# Side-chain replacements in a minibinder against a YlxP-like protein

The target is a bacterial YlxP-like protein: MIIGASEFRLRITGARSLKEKRKTLKSLKDRVSKMNISVAEVDDQDKWQAATLAFAVVSNDTGYINSILDRVARYLTDYPDIELVDCQTEIIHI

The starting binder is: SLPKAIEDAADNYKEKSKDKKFAQTLRDIFNSLLAQNKKSTGLVRRIYVILAVVVLALIEDAEAPDGILTDEEIDEILEALKSLVAKLKAQ

Structure prediction before any mutation:
């Protein structure tokens, strides 16, 4: 059993309040939920122009894991008014 | 301890997933994992982050009226929680 995980540090350049950030993150999370991957905000909850999102998927298929992590990365890279500051990816065999 | 709390939650999930006190226990675990993530570095921090994501997936399943995870997905997640805790203890 394998866990694929990615952690993204984002700058949310379009947000002017925590309410606007939360609306943007909810829309993003709703879209990502259709990709069979779990997501949580794991840092920067008190900041409106920053978010740290972590993603995880559990599978026995490394190719599937990599394909999903790649889809999420491309989606975040192309998302308007969000800048990808940093990305870290981990593959863990358990 | 936090490792013990996670192991106990994994053992009880299928029986107690719809119990409101258990849902609060999962939320307390999640918040503890975020706190540990902020105090940690390297591989240990990454394990705490992954644990937090996986626990949140269980919370969302437990809070959904009909659930959102299949029985197989739940079994995989519960096994992943125990294996990640074992990895954390080995650090």
């Amino acid at each position: 059993m394998i866990i694929g995980a990615s952690e993204f540090r984002l700058r949310i350049t379009g947000a002017r309040s925590l309410k606007e950030k939360r609306k943007t993150l909810k829309s993003l999370k709703d879209r990502v939920s259709k990709m069979n991957i779990s997501v949580a905000e794991v840092d920067d909850q008190d900041k409106w122009q920053a978010a740290t999102l972590a993603f995880a998927v559990v599978s026995n298929d490394t190719g599937y894991i990599n394909s999903i992590l790649d889809r999420v990365a491309r989606y975040l890279t192309d998302y308007p008014d969000i800048e990808l500051v940093d990305c870290q990816t981990e593959i863990i065999h358990i | 301890s936090l490792p013990k709390a996670i192991e106990d939650a994994a053992d009880n999930y299928k029986e107690k997933s719809k119990d409101k006190k258990f849902a609060q226990t999962l939320r307390d675990i999640f918040n503890s994992l975020l706190a540990q993530n902020k105090k940690s570095t390297g591989l240990v921090r990454r394990i705490y982050v992954i644990l937090a994501v996986v626990v949140l997936a269980l919370i969302e399943d437990a809070e959904a009226p009909d659930g959102i995870l299949t029985d197989e997905e739940i079994d995989e997640i519960l096994e992943a929680l125990k294996s990640l805790v074992a990895k954390l203890k080995a650090q």

All structures here are computed, and every effect on binding is a judgement drawn from the predicted interface rather than a measurement.

## Helix 4 and the ends of the target chain

Changing binder leucine 84 to tyrosine, in helix 4, greatly reduces predicted binding. Leu84 rests against target Ile3, whereas the mutant cannot be placed reliably on the target. A long aromatic ring with a polar tip probably fits poorly against this aliphatic surface. The starting design remains the template, the best design so far.

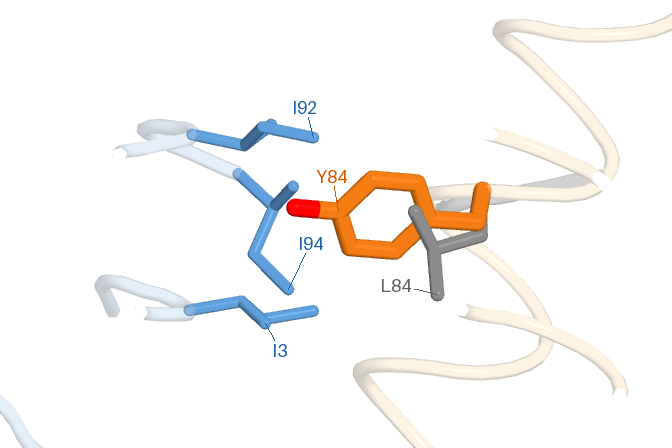
Leucine 84 (gray) to tyrosine (orange), laid onto the starting design's pose, with target Ile3, Ile92 and Ile94 in blue. These views use one predicted model apiece and draw its polar contacts as dashes; the description keeps to bonds found in a majority of the models.

Changing serine 83 to lysine, one position earlier, improves predicted binding. Both side chains lie against target Ile94, and binder Ala80 now meets target Val58. Since Ile94 ends the modelled chain, a positive charge may suit its terminal carboxylate, although no salt bridge appears. This mutant becomes the template.

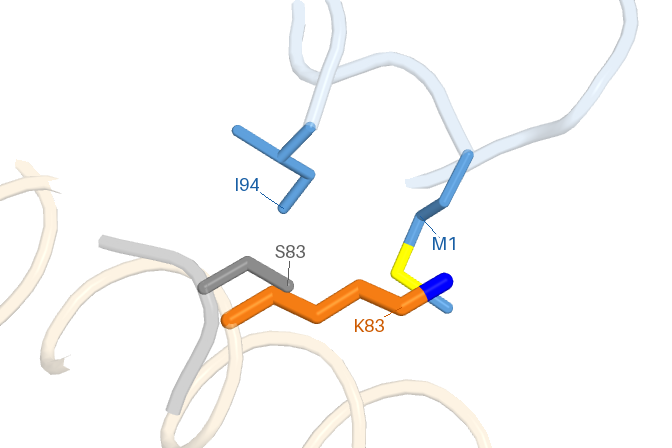
Serine 83 to lysine, with target Met1 and Ile94.

With the replacement of lysine 83 to glutamate, predicted binding is sharply reduced. Glu83 still touches target Ile94, but binder Leu84 loses its contact with that residue, and Ala80 parts from target Val58. The result suggests that this end of the target disfavors negative charge, and Lys83 stays.

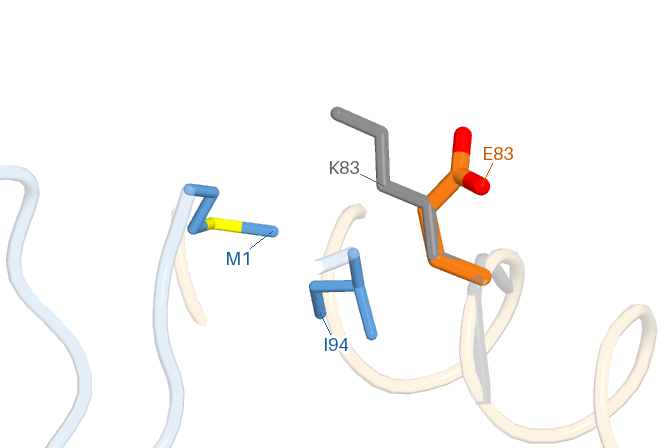
Lysine 83 to glutamate, beside target Met1 and Ile94.

## Around target Glu90 and Val42

In helix 3, arginine 46 to leucine leaves predicted binding essentially unchanged. Leucine gives up the salt bridge to target Glu90 but still leans on that residue. Binder Ile50 gains target Ile92, while Val49, Ala80 and Lys87 lose touch with target Val42, Val58 and Ile92, respectively. The charge pair seems dispensable, though the template keeps Arg46.

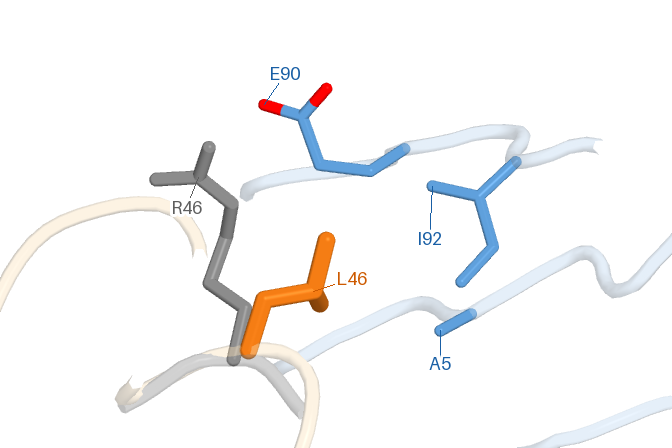
Arginine 46 to leucine, with target Ala5, Glu90 and Ile92.

In helix 2, leucine 34 to tyrosine strongly reduces predicted binding. Tyrosine preserves leucine's contact with target Val42 and also reaches target Gln45, so the contacts alone do not explain the loss. The rigid ring may be harder to accommodate than leucine, which is retained.

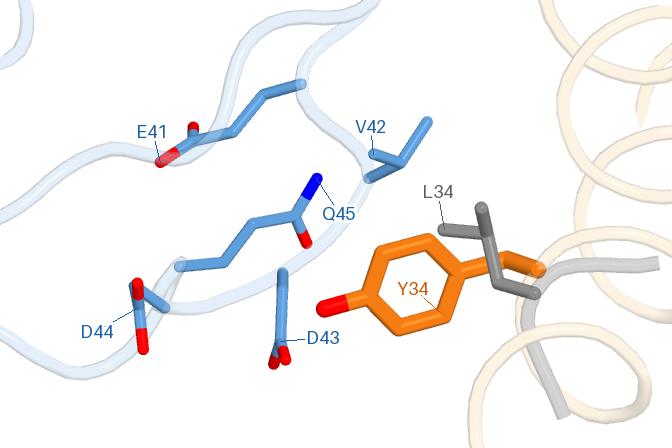
Leucine 34 to tyrosine, along the target segment from Glu41 to Gln45.

When the replacement is valine 49 to lysine, in helix 3, predicted binding is greatly reduced. Val49 makes a hydrophobic contact with target Val42, and the mutant has no dependable bound arrangement. The likely cost is burying a charged group where two nonpolar side chains meet in the template.

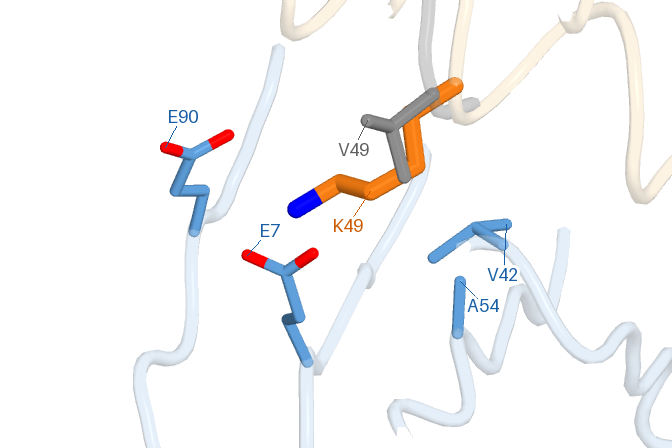
Valine 49 to lysine, with target Glu7, Val42, Ala54 and Glu90.

Asparagine 37 to tyrosine, in helix 2, leaves predicted binding about the same. Asn37 forms a hydrogen bond with the backbone of target Val42. Tyrosine instead bonds to target Glu7 and lies across both residues, while binder Lys38 meets target Asp43. The new interactions appear only to balance the old one, and the replacement is not carried forward.

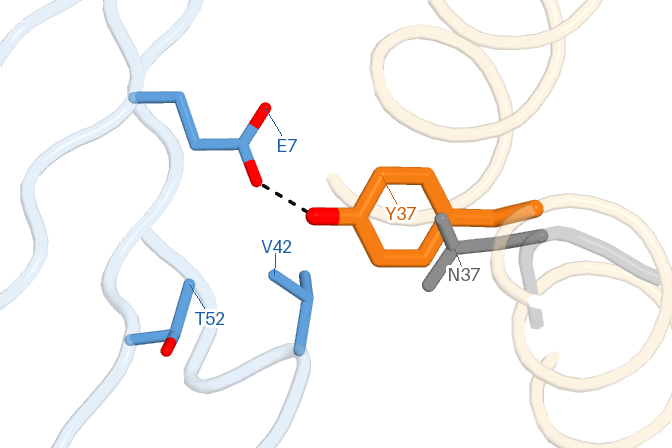
Asparagine 37 to tyrosine, near target Glu7, Val42 and Thr52.

For arginine 46 to lysine, predicted binding is practically unchanged. Lysine, also long and positive, reproduces both the packing and the salt bridge with target Glu90. Binder Asn37 loses its hydrogen bond to the target Val42 backbone at no evident cost. The template stays as it is.

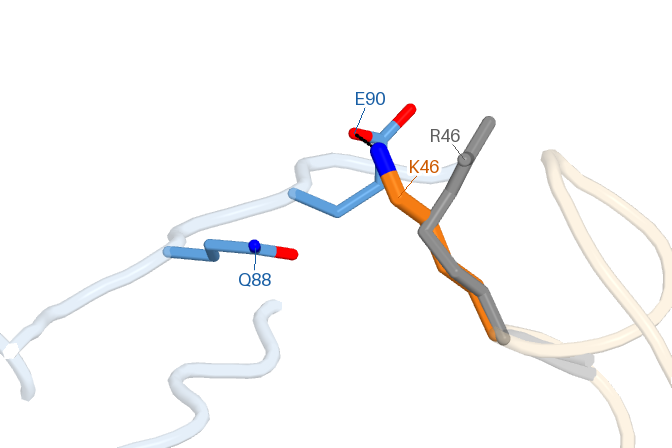
Arginine 46 to lysine, with target Gln88 and Glu90.

At the same site, arginine 46 to histidine greatly reduces predicted binding. Histidine forms no salt bridge and only grazes target Gln88 and Glu90. Because uncharged leucine is tolerated, lost charge is an insufficient explanation. More plausibly, the short, rigid ring cannot settle against Glu90 as arginine, lysine and leucine do.

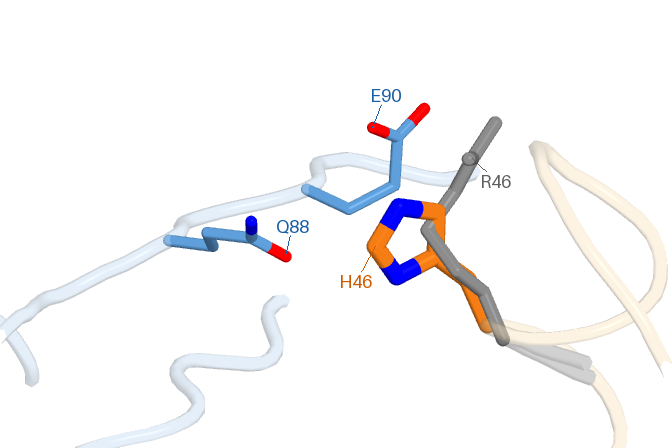
Arginine 46 to histidine, with target Gln88 and Glu90.

The mutant carrying leucine 34 to serine shows much reduced predicted binding. The small polar side chain loses target Val42 and finds no lasting partner. Taken with the tyrosine result, this suggests that the position needs a hydrophobic side chain of moderate size, and Leu34 stays.

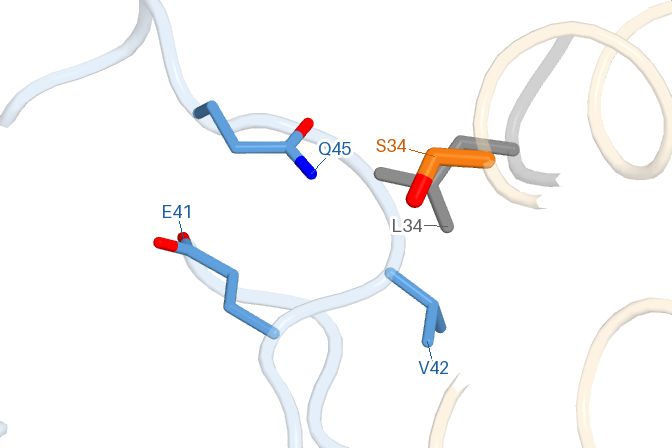
Leucine 34 to serine, with target Glu41, Val42 and Gln45.

## The target's sheet and its edge around Ser38

Glutamate 73 to glutamine, in helix 4, leaves predicted binding effectively unchanged. Neither side chain makes a persistent contact with the target, which is probably why removing the charge matters little. The template keeps Glu73.

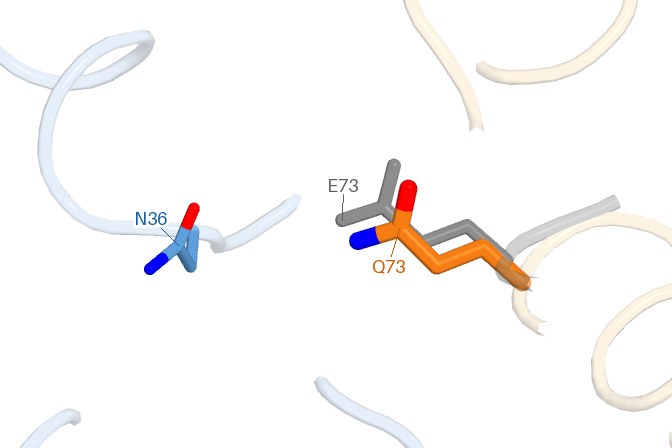
Glutamate 73 to glutamine, with target Asn36.

With valine 53 to isoleucine, in helix 3, predicted binding is strongly reduced. Val53 sits across two target strands, against Ser38, Val39, Ala54 and Ala56, and isoleucine exchanges Val39 for target Phe55. Binder Ala80 also loses target Val58, while Lys38 gains a hydrogen bond to target Gln45. The site seems so closely fitted that one extra methylene group disturbs the seating of the helix.

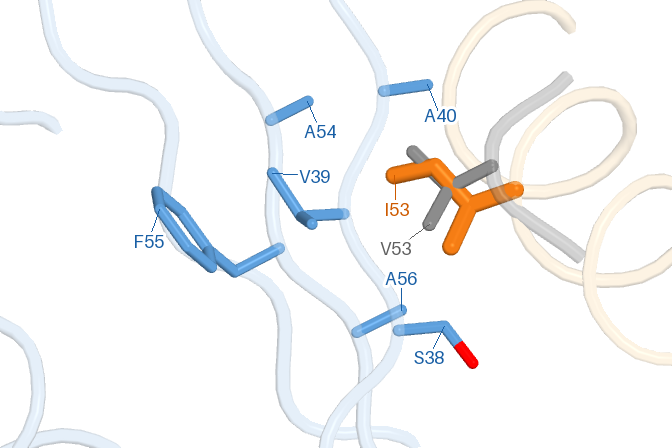
Valine 53 to isoleucine, with target Ser38 to Ala40 and Ala54 to Ala56.

A turn further along helix 3, leucine 56 to asparagine improves predicted binding. Asparagine keeps leucine's contact with target Ala40 and adds a hydrogen bond to the backbone of target Val39, although binder Asn37 loses its bond to target Val42. An amide can satisfy an exposed backbone group on a strand as leucine cannot, which may account for the gain. Asn56 joins Lys83 in the template.

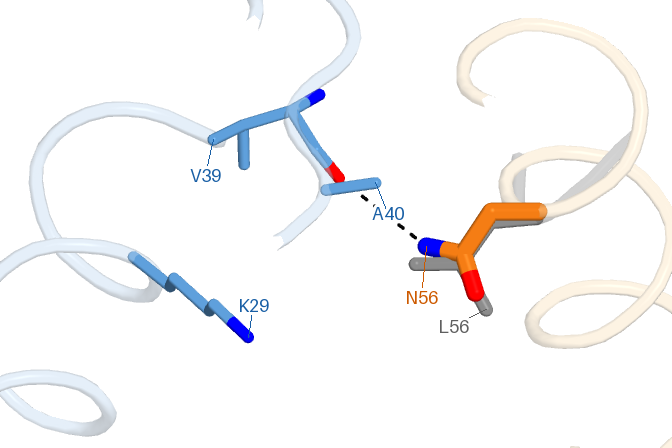
Leucine 56 to asparagine, with target Lys29, Val39 and Ala40.

## The face of the sheet beneath helices 3 and 4

On this template, arginine 46 to leucine leaves predicted binding nearly unchanged. Contact with target Glu90 again survives without the salt bridge, while binder Ala80 and Lys87 separate from target Val58 and Ile92, respectively. This supports the view that fit matters more than charge here. Arg46 is retained.

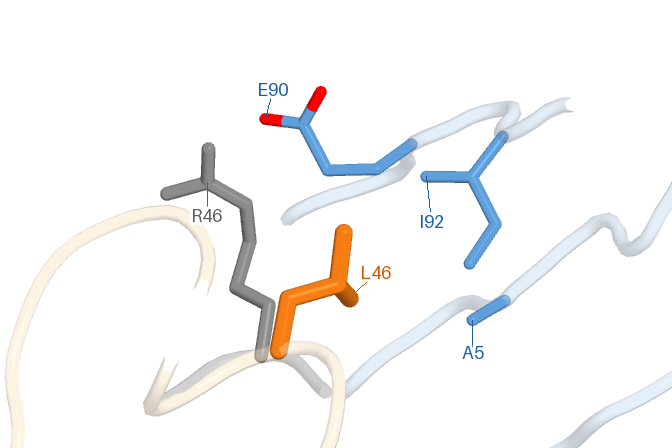
Arginine 46 to leucine, beside target Ala5, Glu90 and Ile92.

When the replacement is valine 54 to phenylalanine, in helix 3, predicted binding is improved. Valine has no stable contact with the target, whereas the ring spans target Ser38, Ala56 and Val58. Binder Glu76 and Ala80 give up target Val58, and Lys83 leaves target Met1. The small serine and alanine side chains probably leave room for a ring to cover the sheet, outweighing those losses. Phe54 enters the template.

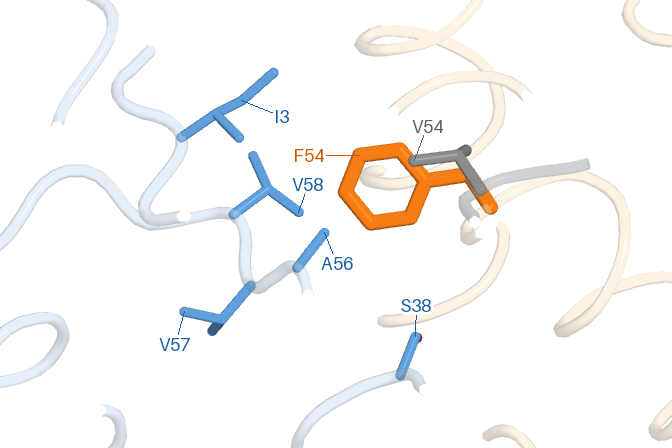
Valine 54 to phenylalanine, with target Ile3, Ser38, Ala56, Val57 and Val58.

Isoleucine 50 to valine, in the same helix, leaves predicted binding much the same. The shorter side chain keeps target Ile3 but no longer reaches target Ala5, and binder Lys87 gains a hydrogen bond to the backbone of target His93. Either the Ala5 contact is minor or the new bond offsets its loss. Ile50 stays.

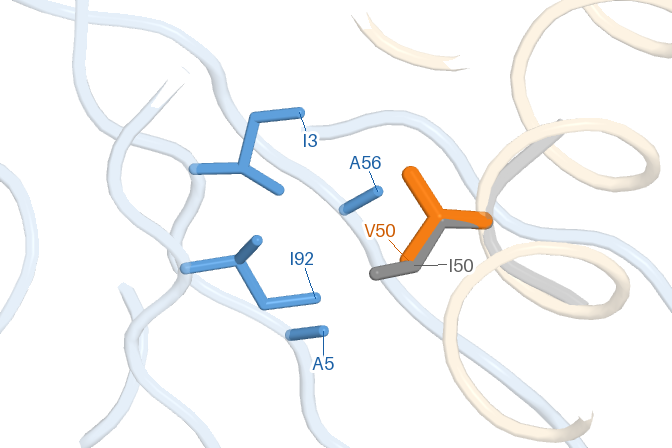
Isoleucine 50 to valine, with target Ile3, Ala5, Ala56 and Ile92.

After isoleucine 77 to methionine, in helix 4, predicted binding is essentially unchanged. Both residues merely brush target Ser38, though binder Glu76 regains target Val58. The position appears too peripheral for an exchange of similar hydrophobic residues to matter, and the template is unaltered.

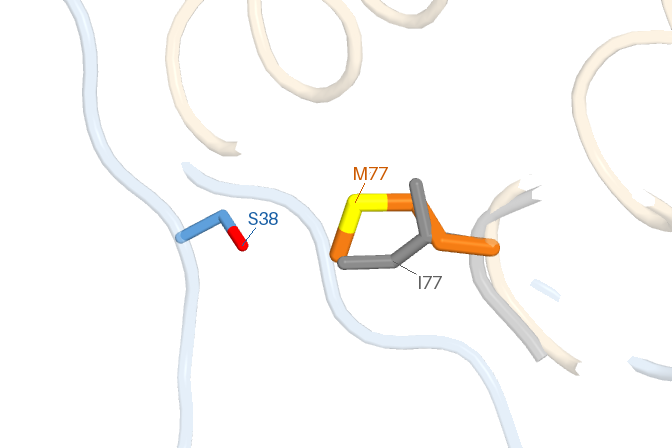
Isoleucine 77 to methionine, with target Ser38.

Valine 49 to leucine, in helix 3, makes no appreciable difference to predicted binding. Leucine holds the contact with target Val42 and extends to target Glu7 and Ala54. Set beside the lysine mutant, this suggests that nonpolar character matters more here than added reach. Val49 is retained.

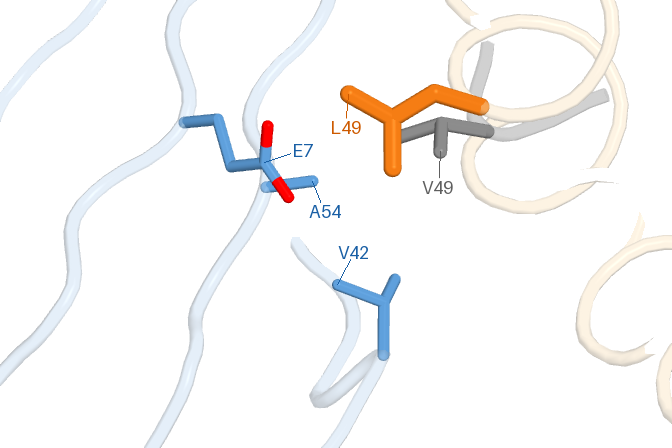
Valine 49 to leucine, with target Glu7, Val42 and Ala54.

## The interface as a whole

The best design combines serine 83 to lysine, leucine 56 to asparagine and valine 54 to phenylalanine. Its interface is modelled with confidence, and predicted binding is greatly improved over the start.

Its sequence is: SLPKAIEDAADNYKEKSKDKKFAQTLRDIFNSLLAQNKKSTGLVRRIYVILAVFVNALIEDAEAPDGILTDEEIDEILEALKKLVAKLKAQ

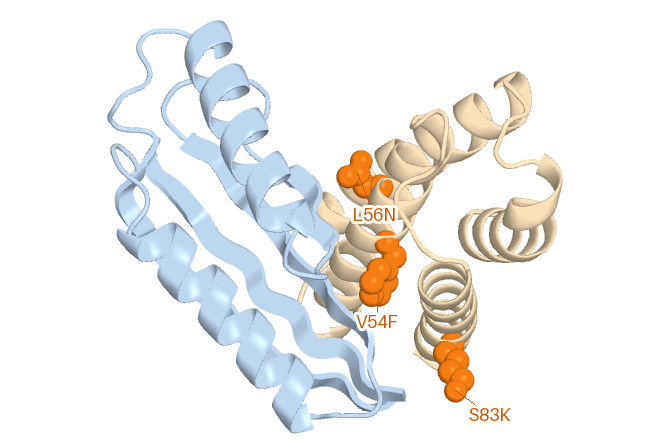
The final complex, with the target pale blue, the binder pale orange and binder Phe54, Asn56 and Lys83 as orange spheres.

The predictions favor a binder that covers the target's strands with hydrophobic side chains of well-matched size. On helix 3, this means a compact valine at 53, an aromatic ring at 54 over target Ser38, Ala56 and Val58, and aliphatic residues at 49 and 50 against target Val42 and Ile3. Binder Leu34 and Leu84 meet those same two target residues from the flanking helices. Binder Phe30 on target Ala40 and the salt bridge from Arg45 to target Glu7 also belong to the interface, though neither is tested.

Among polar residues, the predictions favor an amide at 56 that bonds to the target Val39 backbone, and lysine at 83 beside target Ile94. Position 46 accepts arginine, lysine or leucine, each of which lies against target Glu90. The predictions disfavor tyrosine at 34 or 84, serine at 34, histidine at 46, lysine at 49, glutamate at 83 and even the modest enlargement to isoleucine at 53.